Substitutions in a nanobody designed against a Gp15 family phage protein

The target is a Gp15 family bacteriophage protein from Lactobacillaceae.

Target sequence: MFRLYEDLPDSVAVGGTMYHLNLDFANVLLAFDALQDKEMTSHDRLETALMLMAGEDLPDLEDWPDLWDAITGVLRAEDVHAVEYDQNGDPMPQHIQQRKPDFDFGQDAQLIYAAFWQTYGLDLFEQRGQMHWYKFQSLLAGLPDDTKFSRVRQIRGTKLSDIKDKKERAEMAKLKREVALVAVEDGEEEGGDAYGS

Starting nanobody, numbered sequentially along the chain: QVQLVESGGGVVQAGGSLRLSCAASGSIVFMAAMAWYRQAPGNVRRLVAAIDSILGRYNYEDSVRGRFTISRDNAENTVSLQMNSLKPEDTAIYYCNVEVIEAGSSEPESSWGQGTQVTVSS

The predicted pose of the binder on its target:
Amino acid sequence: MFRLYEDLPDSVAVGGTMYHLNLDFANVLLAFDALQDKEMTSHDRLETALMLMAGEDLPDLEDWPDLWDAITGVLRAEDVHAVEYDQNGDPMPQHIQQRKPDFDFGQDAQLIYAAFWQTYGLDLFEQRGQMHWYKFQSLLAGLPDDTKFSRVRQIRGTKLSDIKDKKERAEMAKLKREVALVAVEDGEEEGGDAYGS
Amino acid sequence: QVQLVESGGGVVQAGGSLRLSCAASGSIVFMAAMAWYRQAPGNVRRLVAAIDSILGRYNYEDSVRGRFTISRDNAENTVSLQMNSLKPEDTAIYYCNVEVIEAGSSEPESSWGQGTQVTVSS
């Protein structure tokens, strides 16, 4: 949670060294794409993401885990959803509350672009270099239900078992297949979900 | 290259708690993924909990959600599983699995622990 009267975070301190971060939304998305690039080794993926986020003067390899933890901690600070409770009634830690996504920044890029234009009059290509990740996430979460992006997310999240009319259920099943997320090859599990990951 | 040592298993009464630990040693730069699996007698090995360190994502089997907590310690190259409110159906051999990035390696390496027995008596 950020405060409107305070600067947004732009650095992390790791081992007594301060690293200035490039938290522009486009740079963050580029770093995420680098991490998923199957043409690169895992070392090169992590190195590229760290260089994009924290600059080219990276610490020795031994310190990369702590640096990456600090960076992801900043990236996830605004990713809080409904609180879940354990069997004792205590709130579960935030990292346990993660949910399956109903959109993908790559697959849904055109829908996200159109939704920002429709809603805010913002051209996301013109906003590159000028929109902190927290601002981008806040605007994304604030998109109204009447964008095509929001409608696609609703279709993906609709449970077919909740639809009693057989014809309507068949039509929704067709829609869910048309907008399904592409499956992730690297061991995301599988089930009968509408998501393609 | 990468060796895993699991500990913390044992026998406990239903409702009790155990903490499993898995320490990785070797030329490890980064543990990119960590997981606990379990295998009950006569069944296949199934995922219990996992951390994707690169994407910062956590995943839990539905039957353990809210009862089990996976965590990691980068300084000690250790992944742990805190198991609370244990039930007899949690009885299994628990296996640690890690995917690591090693210095100079072009590909990530996956390693398995030998397994530690957890037995929950009713």

Nothing here has been tested at the bench; the structures and all effects on binding are a model's predictions.

The first step, V29I+Y58K, is predicted to bind worse than the starting design. Originally the nanobody's Val29, in CDR1, rests on target Leu61, while Tyr58, in CDR2, lies against target His95 and Gln98 and hydrogen bonds to Gln98 through its backbone. The variant cannot be placed reliably, so its contacts are unknown. Trading a flat ring for a flexible, charged lysine could cost packing, but the larger isoleucine may also contribute.

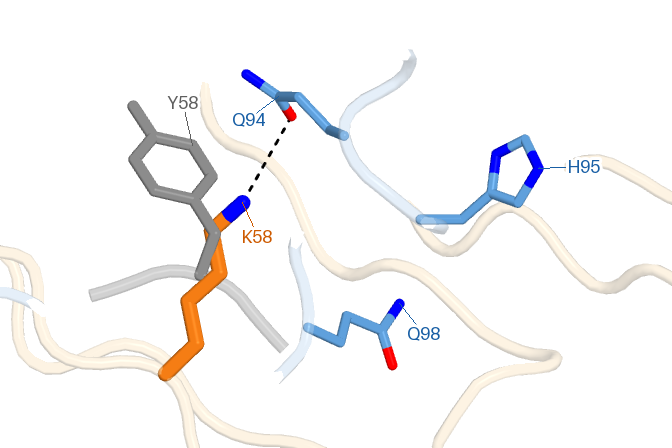
Y58K near target Gln94, His95 and Gln98, with the old side chain in gray, the new one in orange and target residues in blue. The close-ups each come from a single predicted structure, whose polar contacts are dashed; the text follows the consensus of the predictions, so the two can differ.

S105Y+P108L also gives worse predicted binding. Both positions are in CDR3, where Ser105 grazes target His43 and Pro108 sits against target Ser42. The pair adds bulk and removes proline's restraint on the loop. Either could matter, and the variant's pose is too uncertain to say which.

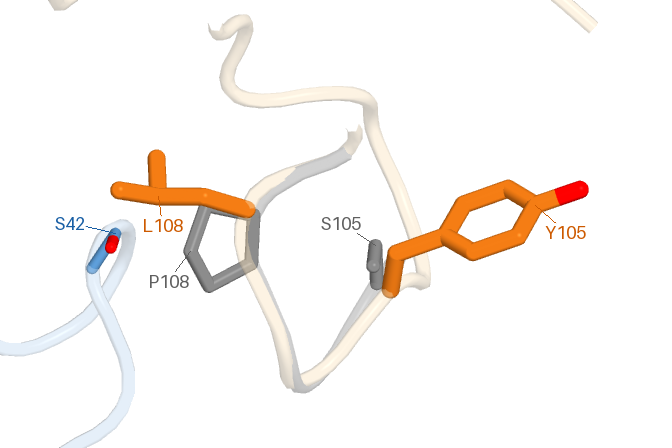
P108L and S105Y with target Ser42, the variant laid onto the earlier design's pose.

With F30Y+S106V, the nanobody is predicted to bind worse. Its Phe30, in CDR1, packs against Leu46 and Pro65, both on target helices, and Ser106, in CDR3, just reaches target Thr41 and Ser42. One substitution adds a hydroxyl and the other takes one away, but without a dependable pose their effects cannot be separated.

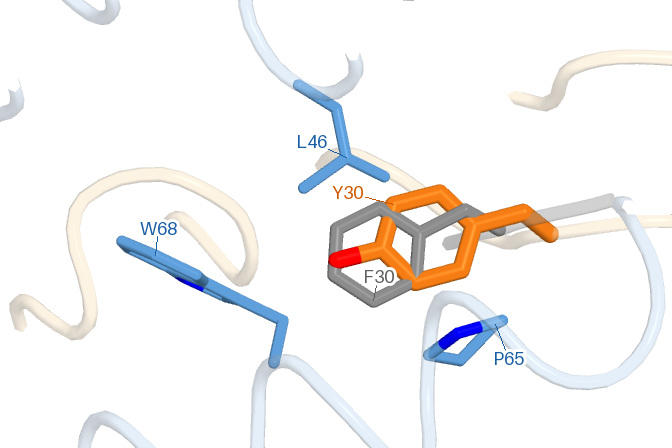
F30Y beside target Leu46, Pro65 and Trp68.

L55G, on its own, is predicted to bind worse. Leu55 of CDR2 only brushes target Leu35 and Gln36, so there seems little contact to lose, and the variant has no well-defined placement. Glycine frees the backbone as well as removing the side chain, so a looser CDR2 is one possible explanation.

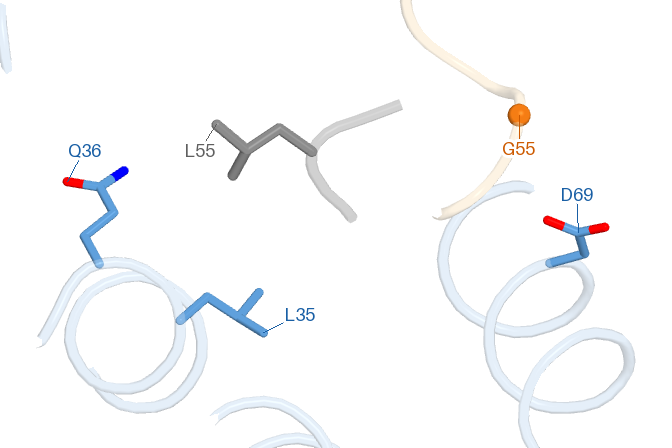
L55G near target Leu35, Gln36 and Asp69, the variant laid onto the earlier design's pose.

P108A leaves predicted binding about the same and is not kept. Whether alanine preserves the proline's contact with target Ser42 is unclear, since the pose is unresolved. The result does suggest that CDR3 can do without the proline ring.

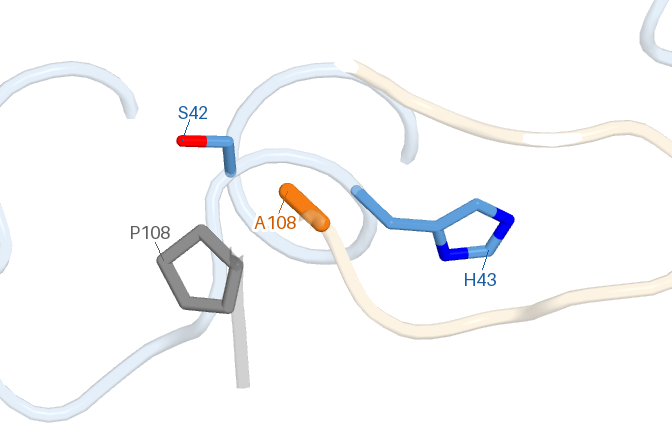
P108A beside target Ser42 and His43.

The next step, L55N+S106G, is predicted to bind worse. It puts a polar amide where the nanobody's leucine skimmed target Leu35 and Gln36, and strips the CDR3 side chain that lay near target Thr41 and Ser42. Both old contacts are marginal and the new ones cannot be read, so the cause stays open.

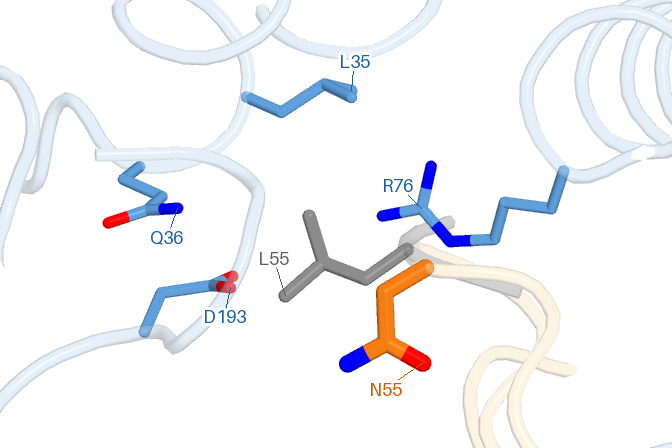
L55N with target Leu35, Gln36, Arg76 and Asp193.

For I54N+S106T, the prediction is worse binding. Ile54, in CDR2, packs against target Leu35 and makes a backbone hydrogen bond to target Trp68. Asparagine is a poor chemical partner for a leucine, whereas threonine adds only a methyl to Ser106. That points toward position 54, though no trustworthy pose supports the inference.

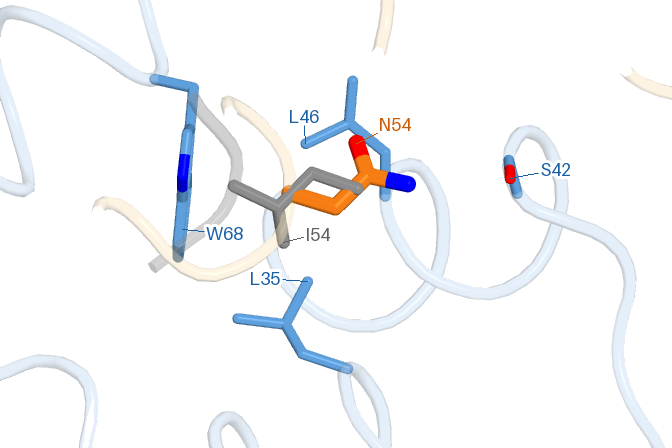
I54N among target Leu35, Ser42, Leu46 and Trp68.

I54D+Y58T is likewise predicted to bind worse. The nanobody now has a carboxylate in place of the isoleucine that met target Leu35, and lacks the ring that lay on target His95 and Gln98. Shedding water from a charge to seat it against hydrocarbon is costly, but the placement is uncertain and either substitution could be responsible.

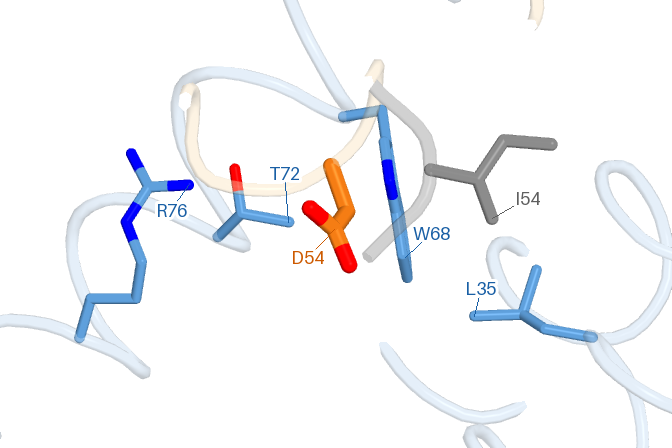
I54D near target Leu35, Trp68, Thr72 and Arg76, the variant laid onto the earlier design's pose.

Predicted binding is worse with F30H+S105M. Histidine offers a smaller, more polar ring than the phenylalanine that covered target Leu46 and Pro65, and methionine lengthens a side chain that hardly met target His43. Poorer nonpolar packing at position 30 is plausible, but the pose is too doubtful to show it. The starting design is still the running best.

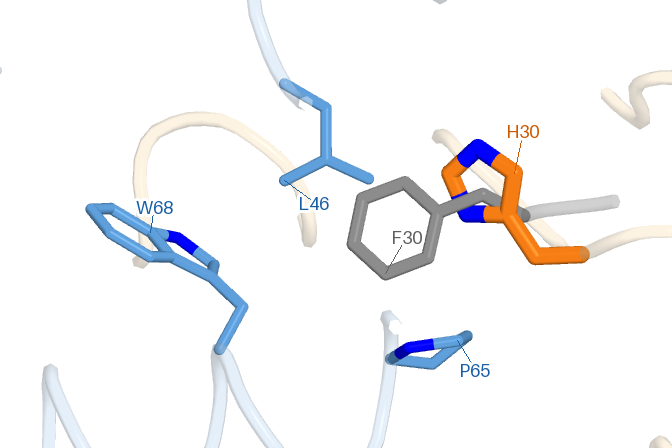
F30H beside target Leu46, Pro65 and Trp68.

S106T alone is predicted to bind better and becomes the running best. Where serine only skirted target Thr41 and Ser42, threonine packs against target His43, presumably helped by its methyl. The whole nanobody shifts too: its Ile54 gains packing on target Ser42, Leu55 settles onto target Leu35, and Glu99 hydrogen bonds to target Ser42. In exchange, the backbone hydrogen bonds from Ser53 to target Trp68, and from Gly56 and Tyr58 to target Gln98, are lost. This result also makes I54N the likely liability in the earlier I54N+S106T pair.

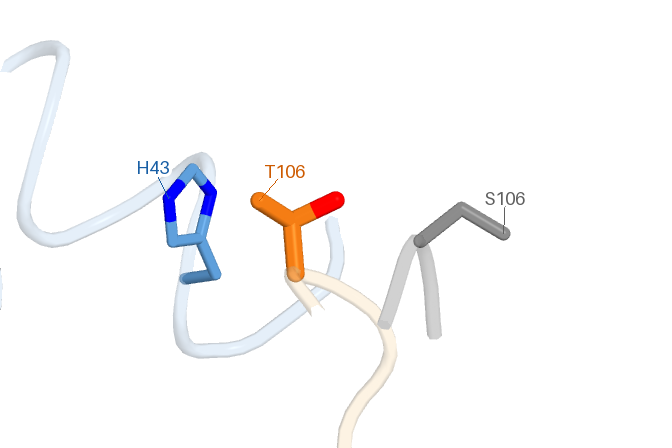
S106T beside target His43, the old binder laid onto the new pose.

On that background, V29P is predicted to bind far worse. The nanobody's Val29 had been resting on target Leu61 and Glu62, and the variant finds no convincing placement. Proline removes a backbone NH and restricts the chain's geometry, so it may distort CDR1 as well as disturb that packing.

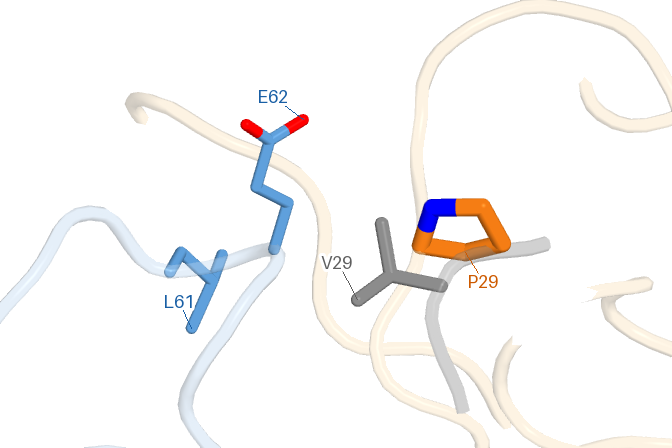
V29P next to target Leu61 and Glu62.

I54F+P108D is predicted to bind far better, and both substitutions join Thr106 in the running best. Ile54 had packed against target Leu35, Ser42 and Leu46; phenylalanine keeps those contacts and the backbone hydrogen bond to target Trp68, and reaches target Arg45 as well. The larger ring appears to fill this site between helices more completely. In CDR3, Asp108 retains the proline's packing on target Thr41 and adds a hydrogen bond to the backbone of target Ser42, a natural role for a short carboxylate near the start of a helix.

The pose moves with this pair. The nanobody's Val29 gains target Pro65, Leu55 gains target Phe32, and framework Asp62 forms a salt bridge with target Lys100, while Phe30 leaves target Leu46 and Tyr60 leaves target His95. Neither substitution is tested alone, so the credit belongs to the pair.

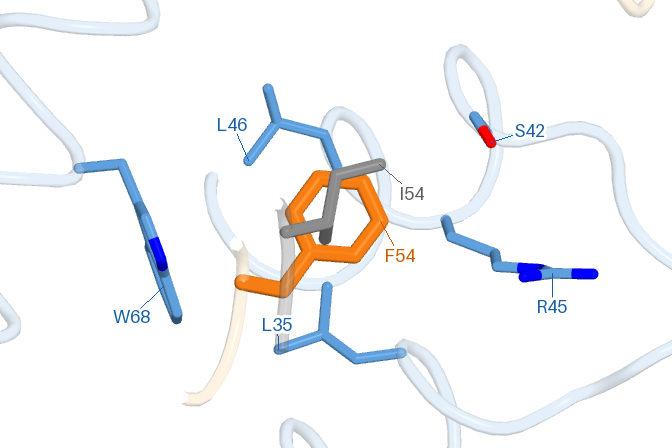
I54F among target Leu35, Ser42, Arg45, Leu46 and Trp68.

L55N, now by itself, is predicted to bind about as well as the running best and is not adopted. The leucine's packing on target Phe32, Leu35 and Gln36 gives way to a backbone-to-backbone hydrogen bond with target Ala194. As the nanobody shifts, its Phe30 picks up target Leu46 and Trp68 and its Arg57 meets target Pro101, but Phe54 loses its hydrogen bond to target Trp68 and the salt bridge to target Lys100 breaks. Gains and losses seem to cancel, so leucine is not indispensable in this background.

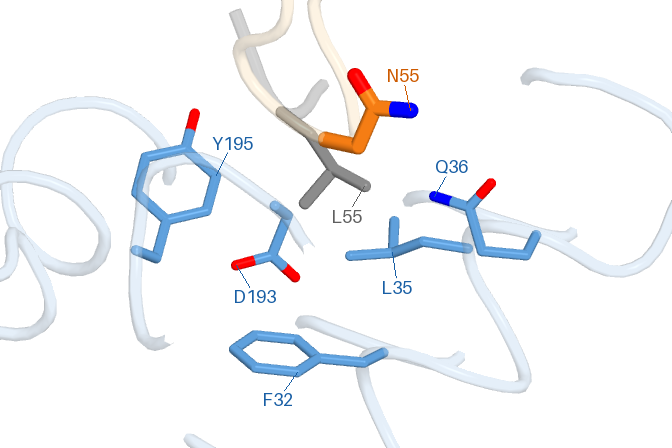
L55N with target Phe32, Leu35, Gln36, Asp193 and Tyr195.

With L55Y+T106N, the design is predicted to bind far worse. Tyr55 looks reasonable locally, keeping the packing on target Phe32, Leu35 and Gln36 and adding a hydrogen bond to Gln36. Asn106, however, only grazes target Thr41, whereas threonine made a backbone hydrogen bond to it and packed on target His43. The shifted pose gains some contacts, including a salt bridge from nanobody Arg72 to target Asp69, but separates Val29 from target Pro65, Phe54 from target Arg45, and Asp62 from target Lys100. Losing the threonine is a plausible cause, although the bulkier tyrosine could also displace the nanobody.

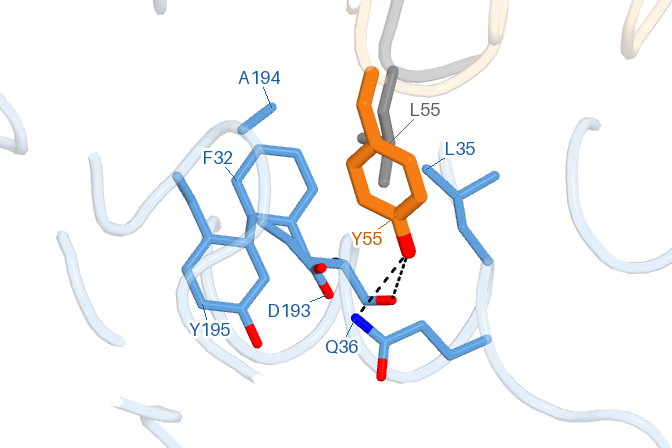
L55Y with target Phe32, Leu35, Gln36, Asp193, Ala194 and Tyr195.

F30Y+G56N is predicted to bind better and is carried forward as the running best. The nanobody's Tyr30 lies on target Pro65 just as phenylalanine did, and position 56, in CDR2, has no persistent target contact before or after. The pose shifts, but the contacts do not explain the gain. F30Y was also part of an earlier unfavorable pair, so its effect may depend on the background or on the accompanying substitution.

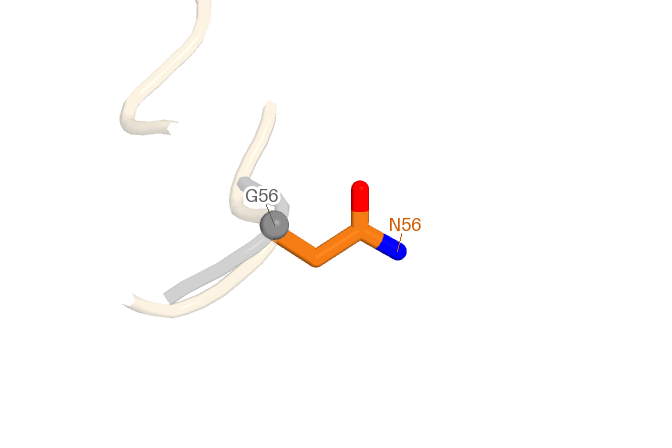
G56N, with no target residue close enough to be drawn.

A103R+E109H makes little difference to predicted binding and is set aside. In CDR3, Ala103 was barely in reach of target Leu61; arginine packs against target Glu62 and forms a salt bridge with it. Position 109 stays without a lasting contact, and a shift in pose brings the nanobody's Val29 against target Glu62. The new ion pair may be offset by the cost of desolvating its charges and ordering a long side chain, or by the histidine.

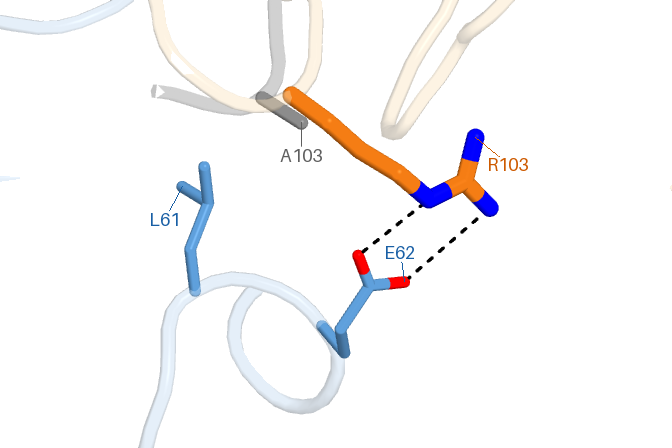
A103R beside target Leu61 and Glu62.

E102V is predicted to bind about the same and is not kept. Glutamate and valine alike make only glancing contact with target Leu61, which suggests that this CDR3 position is too peripheral for its charge to count for much.

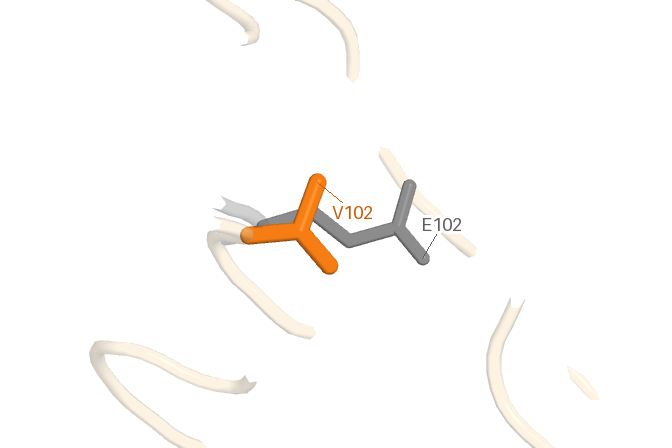
E102V, with no target residue close enough to be drawn.

The best design overall carries F30Y+I54F+G56N+S106T+P108D. It is predicted to bind far better than the start, and its interface is modelled with confidence.

Final nanobody: QVQLVESGGGVVQAGGSLRLSCAASGSIVYMAAMAWYRQAPGNVRRLVAAIDSFLNRYNYEDSVRGRFTISRDNAENTVSLQMNSLKPEDTAIYYCNVEVIEAGSTEDESSWGQGTQVTVSS

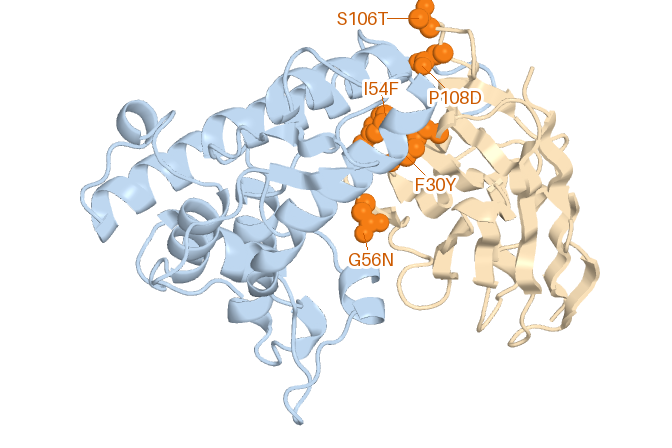
The whole final complex, with the target in pale blue, the nanobody in pale orange and the side chains that differ from the start as orange spheres.

For this target, the predictions favor nonpolar packing across its helices. The nanobody's position 54 suits a large hydrophobic side chain, with phenylalanine reaching target Leu35, Ser42, Arg45 and Leu46 while its backbone bonds to Trp68. Around it, Leu55 covers target Phe32, Leu35 and Gln36, Val29 meets target Leu61 and Pro65, an aromatic ring at 30 lies on Pro65, and Ile101 packs against target Ser42, His43, Leu46 and Leu61.

Where the target's Thr41 leads into the helix bearing Ser42 and His43, the predictions favor short polar side chains in CDR3: threonine at 106, the one gain traced to a single substitution, and aspartate at 108, hydrogen bonded to Ser42. The framework adds support that no step tests directly. Its Tyr60, Arg65, Gly66 and Phe68 engage target Gln98, Asp62 pairs with target Lys100, and the nanobody's own Arg45 and Trp112 rest on target Asp193.

The predictions argue against proline at 29 and glycine at 55 and, less firmly because they come from paired substitutions, against small polar or acidic residues at 54 and replacing Thr106. An added salt bridge or hydrogen bond is not enough in itself to improve predicted binding; the favored designs keep the hydrophobic packing and the CDR3 contacts together.